The surface this nanobody covers is a mostly helical patch on a NIPSNAP family protein from Pseudomonadota, running through a short loop onto a neighbouring strand. It mixes aromatic and aliphatic side chains with polar and charged ones.

The target sequence is: MRLVETLIYSLRPGTGAEFHRLVREESLPIHNAVDMDIVDFGQSEHHPDAYYLMRAYDNLDHLNSSQQALYSSDIWRKGPRPAILERIVVSLKTMAWMSEAAIEETRLCGVRRRAMN

The starting nanobody is: EVKLVESGGGLVQPGGSLRLSCAASGRTDLIEYMGWYRQTPGKQRDLVAGISSDGSIKYGDSVKGRFTISRDNTKNTVYLQMNSLKPEDTAVYYCAAEVLMYGSYDDPDYWGQGTQVTVSS

Predicted structure:
């Protein structure tokens, strides 16, 4: 069982594609460099300016220490953070425990979906 | 695009009480943390008390048990109730806020103008 954070963003109209680029090209590499586990992400199928991001952690302490390390870093704060924040209109967050098998199937579905392009 | 306005500072005798207020405006829906800091001349700003959106609270060691931070969720306002004030509590008190993706109590994104608290007989 791992703790899964699901973030849902409503974005400024017309900014979804660029937000997705910021996630793919700038945010993901920074997450990977600090071993943060992004399970899945993307523009919502119903609207290009609705966005989701799923991240997995071992527990709440791991979530807090990981986010503190990432978000206090210069590479994040002087990198994509301003452009990401300026596009977010609404931000919602949930956290729920998920089995490792469910997390891995979710990850695999995301990989398959992105490969269809 | 978060603005913070402090109020409630002033002159008070040792043993007295003050209540500071900090009102946030603008993109308050993005705020995940608000806190009070204080600074004396020639020193860095020190954390006094902070409150996160999940309700977690932290106090500086020198004020624990004497100061209480609270939040009015309907008004985007945090309060600092300061009891049993001592001369060493004399400082400029700043309200600060961090929006989404915050990582540290040490470097909040937004700061108020500060309000002077003076504890003297």
């Amino acid at each position: 069982m791992r703790l899964v954070e699901t973030l849902i963003y409503s974005l400024r109209p017309g900014t979804g594609a660029e937000f997705h680029r910021l996630v793919r090209e700038e945010s993901l590499p920074i997450h990977n460099a600090v071993d943060m586990d992004i399970v899945d992400f993307g523009q919502s199928e119903h609207h290009p300016d609705a966005y989701y991001l799923m991240r997995a952690y071992d527990n709440l302490d791991h979530l807090n220490s990981s986010q503190q390390a990432l978000y206090s870093s210069d590479i994040w704060r002087k990198g994509p953070r301003p452009a990401i924040l300026e596009r977010i209109v609404v931000s919602l967050k949930t956290m729920a425990w998920m089995s490792e098998a469910a997390i891995e199937e979710t990850r695999l579905c995301g990989v398959r979906r992105r490969a269809m392009n | 695009e978060v603005k913070l306005v402090e109020s409630g500072g002033g002159l008070v005798q040792p043993g007295g009480s003050l209540r500071l207020s900090c009102a946030a405006s603008g993109r308050t829906d993005l705020i995940e943390y608000m806190g009070w800091y204080r600074q004396t001349p020639g020193k860095q700003r020190d954390l006094v008390a902070g409150i996160s959106s999940d309700g977690s609270i932290k106090y500086g060691d020198s004020v624990k048990g004497r100061f209480t931070i609270s939040r009015d969720n309907t008004k985007n306002t945090v309060y600092l109730q300061m009891n049993s004030l001592k001369p060493e509590d004399t400082a400029v008190y700043y309200c600060a806020a961090e929006v989404l993706m915050y990582g540290s109590y040490d470097d909040p994104d937004y700061w108020g103008q500060g309000t002077q608290v003076t504890v003297s007989s």

Residues are numbered sequentially along each chain, without an antibody numbering scheme. Both the structures and the binding outcomes are computational predictions, not experimental measurements.

Trial 1 makes two swaps in the starting nanobody, D29Y and D109L. Asp29, in CDR1, only grazes the target's Val89, while Asp109, in CDR3, forms a salt bridge with the target's Arg81. Per the model, the pair probably lowers affinity, so the start remains the running best. The variant cannot be placed reliably on the target. Leucine cannot keep the salt bridge, which is a plausible cost, but the two swaps are not separated here.

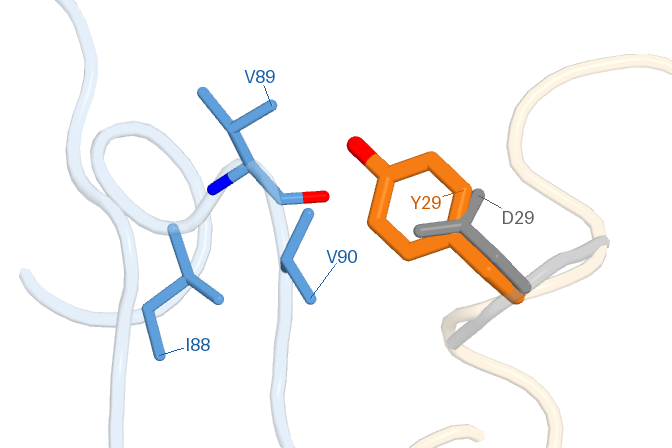
D29Y laid onto the earlier design's pose, with the old side chain gray, the new one orange, and target residues Ile88, Val89 and Val90 blue. Dashes in these pictures mark polar contacts in a single prediction; the description keeps to bonds found in a majority of the models.

Trial 2 is M101W in CDR3, where Met101 nestles against the target's helical residues Tyr71, Trp76 and Ile84. Of the two, the running best and the M101W variant, the better predicted binder is the running best, by a wide margin. No dependable pose emerges. I suspect that a rigid indole is too bulky for a space that a slim, flexible methionine can thread into.

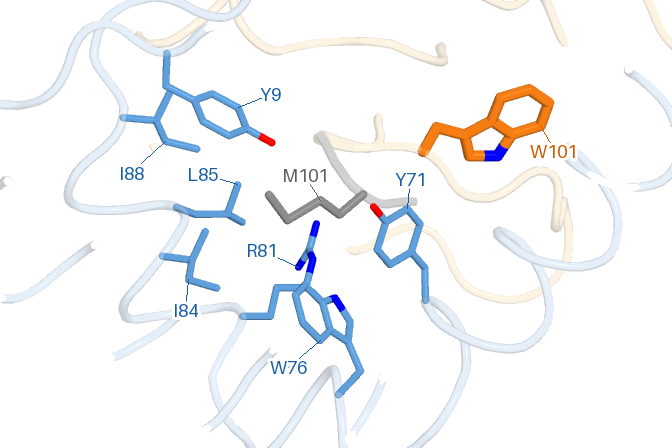
M101W laid onto the earlier design's pose, among target residues including Tyr71, Trp76 and Ile84.

Trial 3 tries M101L, replacing the same methionine beside the target's Tyr71, Trp76 and Ile84. In this variant, predicted recognition of the target is poorer than in the running best, and its placement is uncertain. Leucine is hydrophobic and about the same size, so shape probably matters: a branched side chain may not settle against the aromatic rings as a linear thioether does.

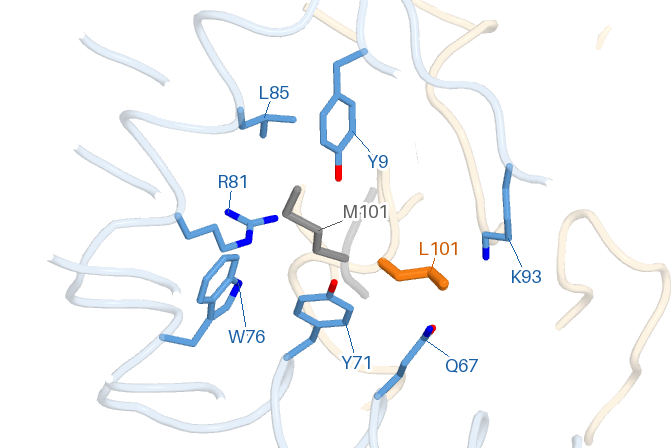
M101L, with target residues including Tyr71, Trp76, Arg81 and Leu85.

Trial 4 is D109Y alone, at the CDR3 aspartate that pairs with the target's Arg81. The model suggests that this leaves affinity lower than before. There is no trustworthy structure to inspect, but a neutral tyrosine cannot supply the countercharge, and the simplest reading is that Arg81 favors an acidic partner here.

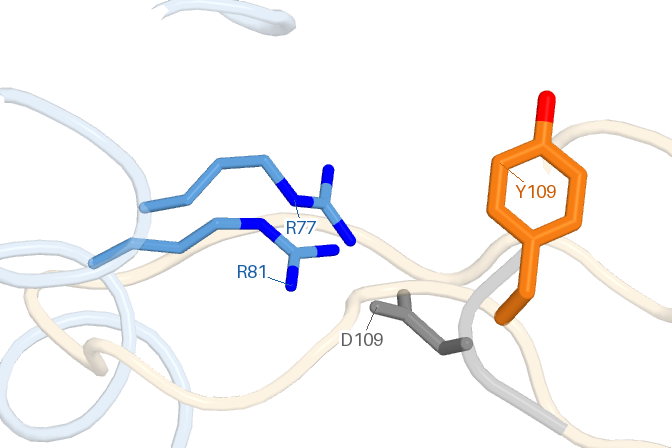
D109Y laid onto the earlier design's pose, beside the target's Arg77 and Arg81.

Trial 5 combines E32D and M101E. Glu32, in CDR1, just brushes the target's Lys93, and Met101 lies against the target's Tyr71, Trp76 and Ile84. In the prediction, the combination appears detrimental to binding, and the pose is unresolved. Putting a carboxylate among nonpolar groups is the likelier penalty, since it must shed water to sit there, although the shorter acid at position 32 could contribute.

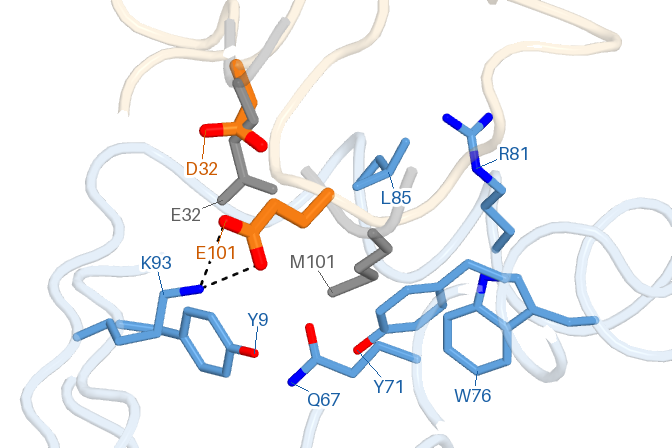
M101E and E32D, with target residues including Tyr71, Trp76, Arg81 and Lys93.

Trial 6 is G103Q, at a CDR3 glycine that makes only glancing contact with the target's Gln68, Tyr71 and Ser72. According to the model, the swap probably weakens binding. The glutamine cannot be located with any confidence, so the contacts offer no explanation. Replacing glycine restricts the backbone, but one substitution cannot tell us that the loop needs that freedom.

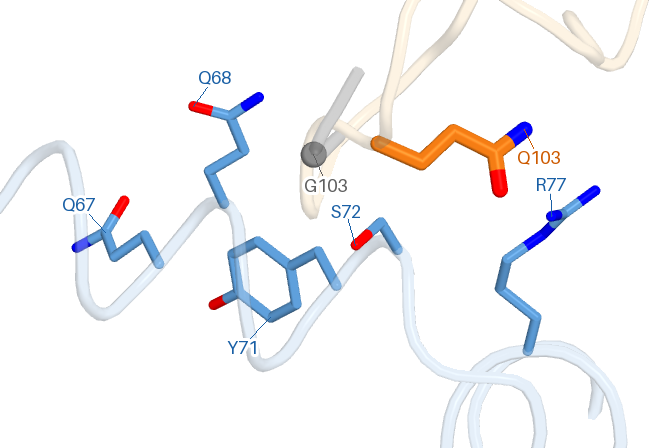
G103Q, with the target's Gln67, Gln68, Tyr71, Ser72 and Arg77.

Trial 7 is L100F. Leu100, in CDR3, rests on the target's Leu85, Ile88 and Ser91, where helix gives way to strand, and its backbone hydrogen-bonds to the target's Arg81. Between this variant and the running best, the running best is expected to bind better. The model finds no convincing arrangement for the variant. A broad, flat ring may fit poorly where a compact aliphatic group sat.

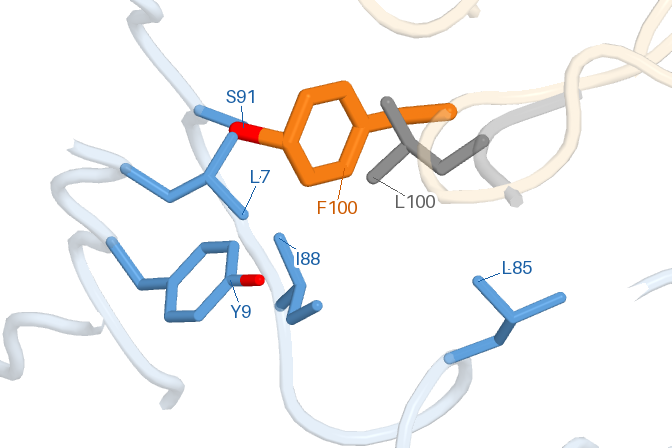
L100F, with the target's Leu7, Tyr9, Leu85, Ile88 and Ser91.

Trial 8 pairs R27Y with Y102F. Arg27, in CDR1, hydrogen-bonds to the target backbone at Ile88 and Val89, and Tyr102, in CDR3, lightly touches the target's Tyr71. Computed recognition of the target is poorer in the variant, so the starting design is still the running best. With no reliable pose, I cannot say whether the cost lies in replacing the arginine's hydrogen-bond donors, removing the hydroxyl at position 102, or both.

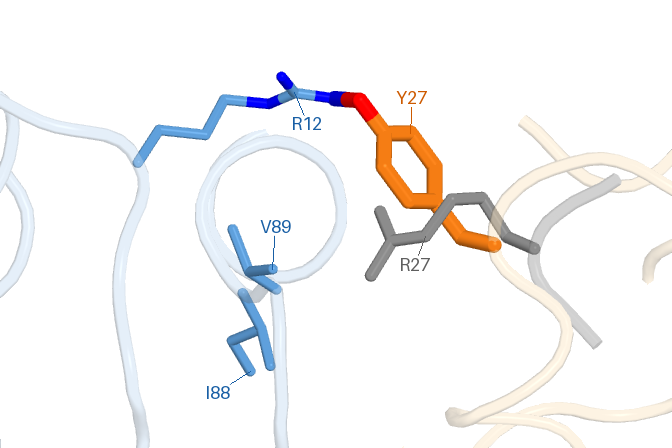
R27Y, with the target's Arg12, Ile88 and Val89.

Trial 9 is V99L, at a CDR3 valine that leans on the target's Leu85. The model suggests that the swap leaves affinity higher than before, and the variant becomes the running best. Leu99 has the same partner as the valine. Its extra carbon and longer reach presumably let it meet that helical leucine more snugly, improving an existing hydrophobic contact.

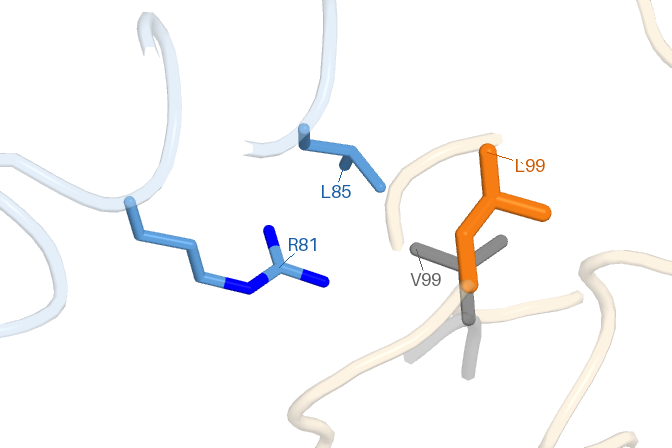
V99L, with the target's Arg81 and Leu85.

Trial 10, with Leu99 now in place, is L100I. The old leucine contacts the target's Leu85, Ile88 and Ser91, with its backbone bonded to Arg81. The swap appears inconsequential for predicted binding and is not carried forward. Ile100 keeps the backbone bond and the contacts with Leu85 and Ile88 but loses Ser91, while the binder's Asp107 gains a salt bridge to the target's Arg77. Either those changes offset each other, or an aliphatic group of this size is enough.

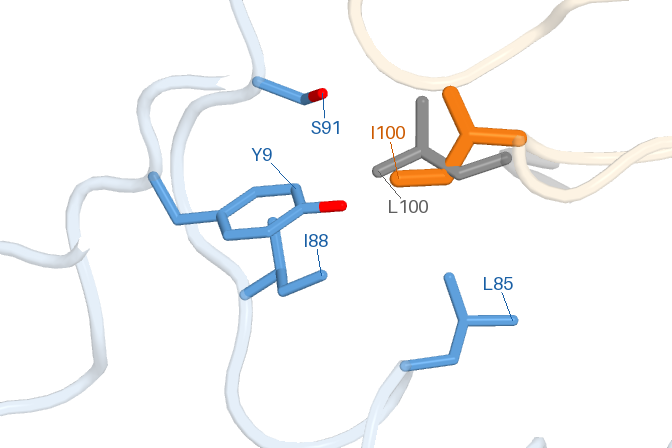
L100I, with the target's Tyr9, Leu85, Ile88 and Ser91.

Trial 11 combines L100G and D109L, changing the leucine that covers the target's Leu85, Ile88 and Ser91 and the aspartate paired with its Arg81. Per the model, affinity probably falls sharply. No credible complex results. The variant gives up a hydrophobic side chain and a salt bridge together, and glycine may also loosen CDR3, though the loss cannot be apportioned between the swaps.

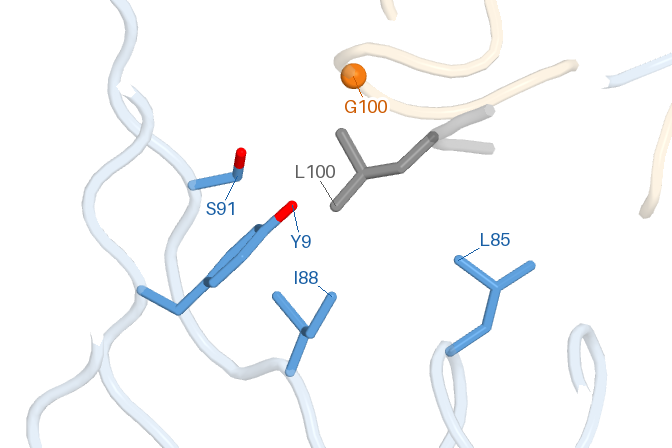
L100G, with the target's Tyr9, Leu85, Ile88 and Ser91.

Trial 12 is M101E by itself. In the running best, Met101 touches the target's Tyr71, Trp76, Arg81, Ile84 and Leu85, and its backbone hydrogen-bonds to Arg81. Of the two designs, the better modelled binder is the running best. Glu101 forms a salt bridge with Arg81, but of the old packing only Tyr71 remains. The binder's Leu100 also loses its backbone bond to Arg81 and its contact with the target's Ser91, while the backbone of neighbouring Leu99 picks up Arg81. The new charge pair apparently does not repay the lost nonpolar packing.

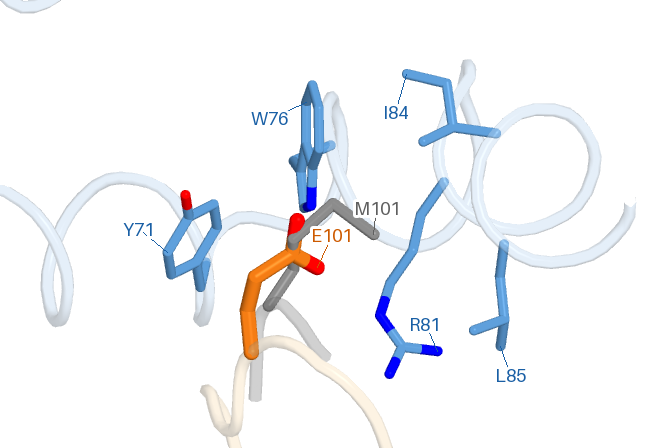
M101E, with the target's Tyr71, Trp76, Arg81, Ile84 and Leu85.

Trial 13 makes E98D and M101E together. Glu98, in CDR3, forms salt bridges with the target's Arg77 and Arg81, and Met101 sits as just described. In this variant, recognition of the target is predicted to be poorer than in the running best. Asp98 keeps the salt bridges, and Glu101 lies against the target's Tyr71 and Trp76, hydrogen-bonding to the latter. It again misses the target's Ile84 and Leu85, which suggests the same shortcoming as in the single swap.

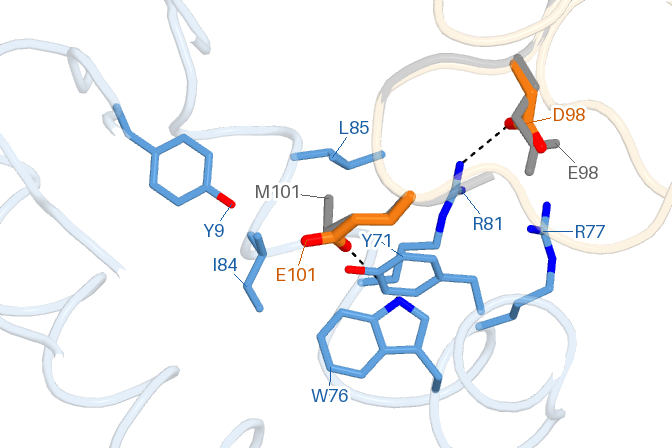
M101E and E98D, with target residues including Tyr71, Trp76, Arg77 and Arg81.

Trial 14 combines D29L and G103R. Asp29 skims the target strand at Val89 and Val90, and the backbone of Gly103 now hydrogen-bonds to the target's Gln68. The model suggests that the pair leaves affinity higher than before, and both swaps join V99L in the running best. Leu29 stays as peripheral as the aspartate was, while Arg103 lies against the target's Tyr71. Elsewhere, the binder's Leu99 gains a backbone bond to the target's Arg81, its Glu98 loses the salt bridges to Arg77 and Arg81, and its Asp107 loses a backbone bond to Arg77. Arginine often sits well on an aromatic ring, which makes an attractive explanation, but neither swap is tested alone.

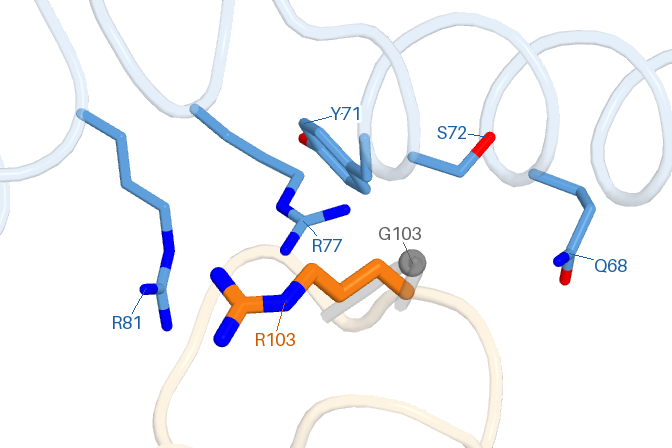
G103R, with the target's Gln68, Tyr71, Ser72, Arg77 and Arg81.

Trial 15 makes two charge-preserving swaps, R27K and D109E. Arg27 at this stage hydrogen-bonds to the target backbone at Leu85 and Ile88, and Asp109 still pairs with the target's Arg81. Together they appear beneficial to modelled binding, and the variant becomes the running best. Lys27 gives up the backbone bonds and only grazes the target's Glu86, while Glu109 keeps the salt bridge. The binder's Tyr102 gains a backbone bond to the target's Arg77, and Leu99 loses its bond to Arg81. The longer acid may let CDR3 settle differently, but the contacts do not clearly explain the gain or assign it to either swap.

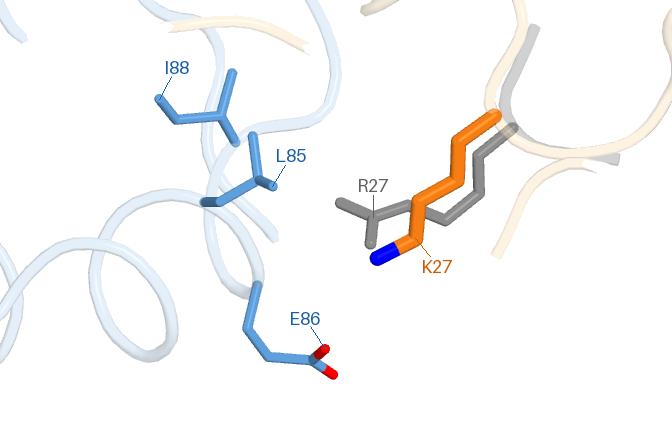
R27K, with the target's Leu85, Glu86 and Ile88.

Trial 16 is R103T. Arg103 now stretches across the target's Gln67, Gln68 and Tyr71, hydrogen-bonding to Gln67 and, through its backbone, to Gln68. Per the model, the swap probably leaves affinity about where it was, and the arginine stays. Thr103 still touches Gln68 and Tyr71 and makes a backbone-to-backbone hydrogen bond with Tyr71, while the binder's Tyr102 loses its bond to the target's Arg77. I infer that neither the charge nor the length of arginine is essential here.

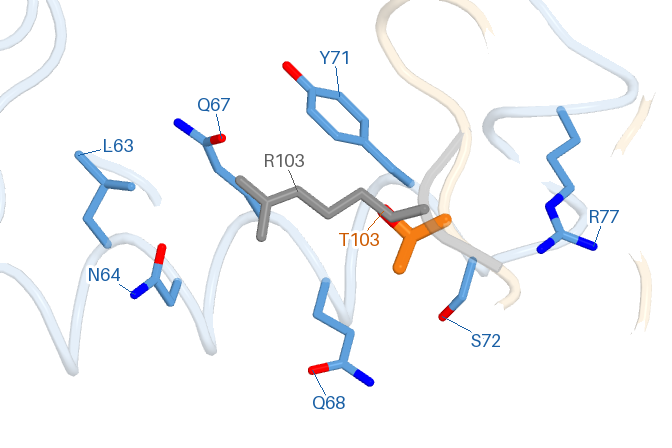
R103T, with target residues including Gln67, Gln68, Tyr71 and Arg77.

Trial 17 combines Y102V and R103S. Tyr102 lies against the target's Arg77 and Arg81, with its backbone bonded to Arg77, and Arg103 covers the target's Gln67, Gln68 and Tyr71. Of the two designs, the running best is predicted to be by far the better binder. Val102 makes only faint contact with Tyr71 and Arg81, whereas Ser103 still touches Gln68 and Tyr71 and hydrogen-bonds to the Gln68 backbone. The binder's Leu100 loses the target's Ile88, Met101 trades the target's Leu85 for Tyr9, and Glu98 regains a salt bridge to Arg81. Since threonine is tolerated at position 103, I suspect that removing the ring at 102 unsettles the neighbouring hydrophobic contacts, though neither swap is isolated.

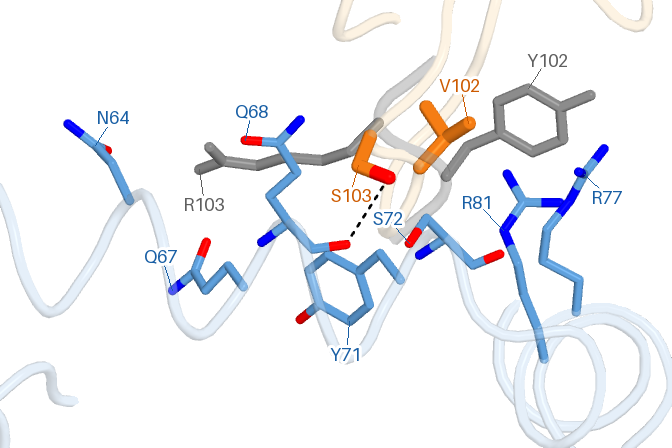
R103S and Y102V, with target residues including Gln68, Tyr71, Arg77 and Arg81.

The best design overall is the one from trial 15, carrying R27K, D29L, V99L, G103R and D109E. It is predicted to bind far better than the start, with moderate confidence in the modelled interface.

Its sequence is: EVKLVESGGGLVQPGGSLRLSCAASGKTLLIEYMGWYRQTPGKQRDLVAGISSDGSIKYGDSVKGRFTISRDNTKNTVYLQMNSLKPEDTAVYYCAAELLMYRSYDDPEYWGQGTQVTVSS

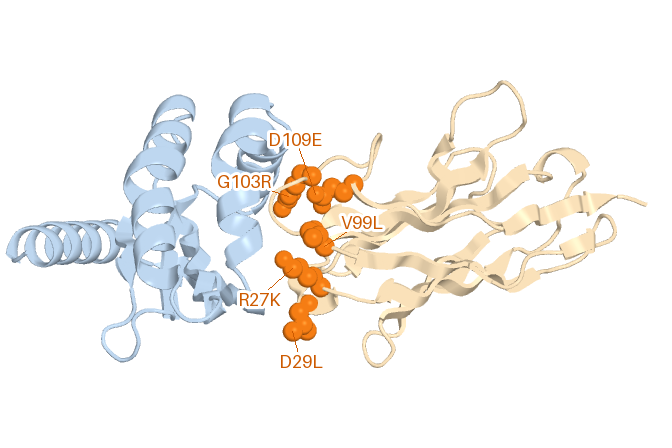
The whole final complex, with the target pale blue, the binder pale orange, and the side chains that differ from the start as orange spheres.

What the predictions favor against this target is a CDR3 that lays a hydrophobic stretch along the helical surface while its backbone hydrogen-bonds to the target's Gln68, Trp76, Arg77 and Arg81. Binder position 99 does better with leucine than valine against the target's Leu85. Position 100 takes leucine or isoleucine over the target's Leu85 and Ile88. Position 101 favors methionine among the target's Tyr71, Trp76 and Ile84, over every alternative tried. Position 109 wants an acid facing the target's Arg81.

The evidence is less direct for tyrosine at binder position 102, against the target's Arg77 and Arg81, although both variants that replace it fare worse. Position 103 accepts arginine or threonine beside the target's Gln68 and Tyr71. CDR1 touches more lightly, with Leu30 on the target's Ile88, and its Lys27 and Leu29 are supported only as parts of paired swaps. The salt bridges of the binder's Glu98 seem dispensable.

The predictions argue against phenylalanine at binder position 100, a bulky, branched or acidic residue at 101, glutamine at 103 in the starting context, and trading the acid at 109 for a large neutral side chain. They also strongly disfavor shrinking 102 and 103 together, or stripping the side chain from 100 along with the charge at 109.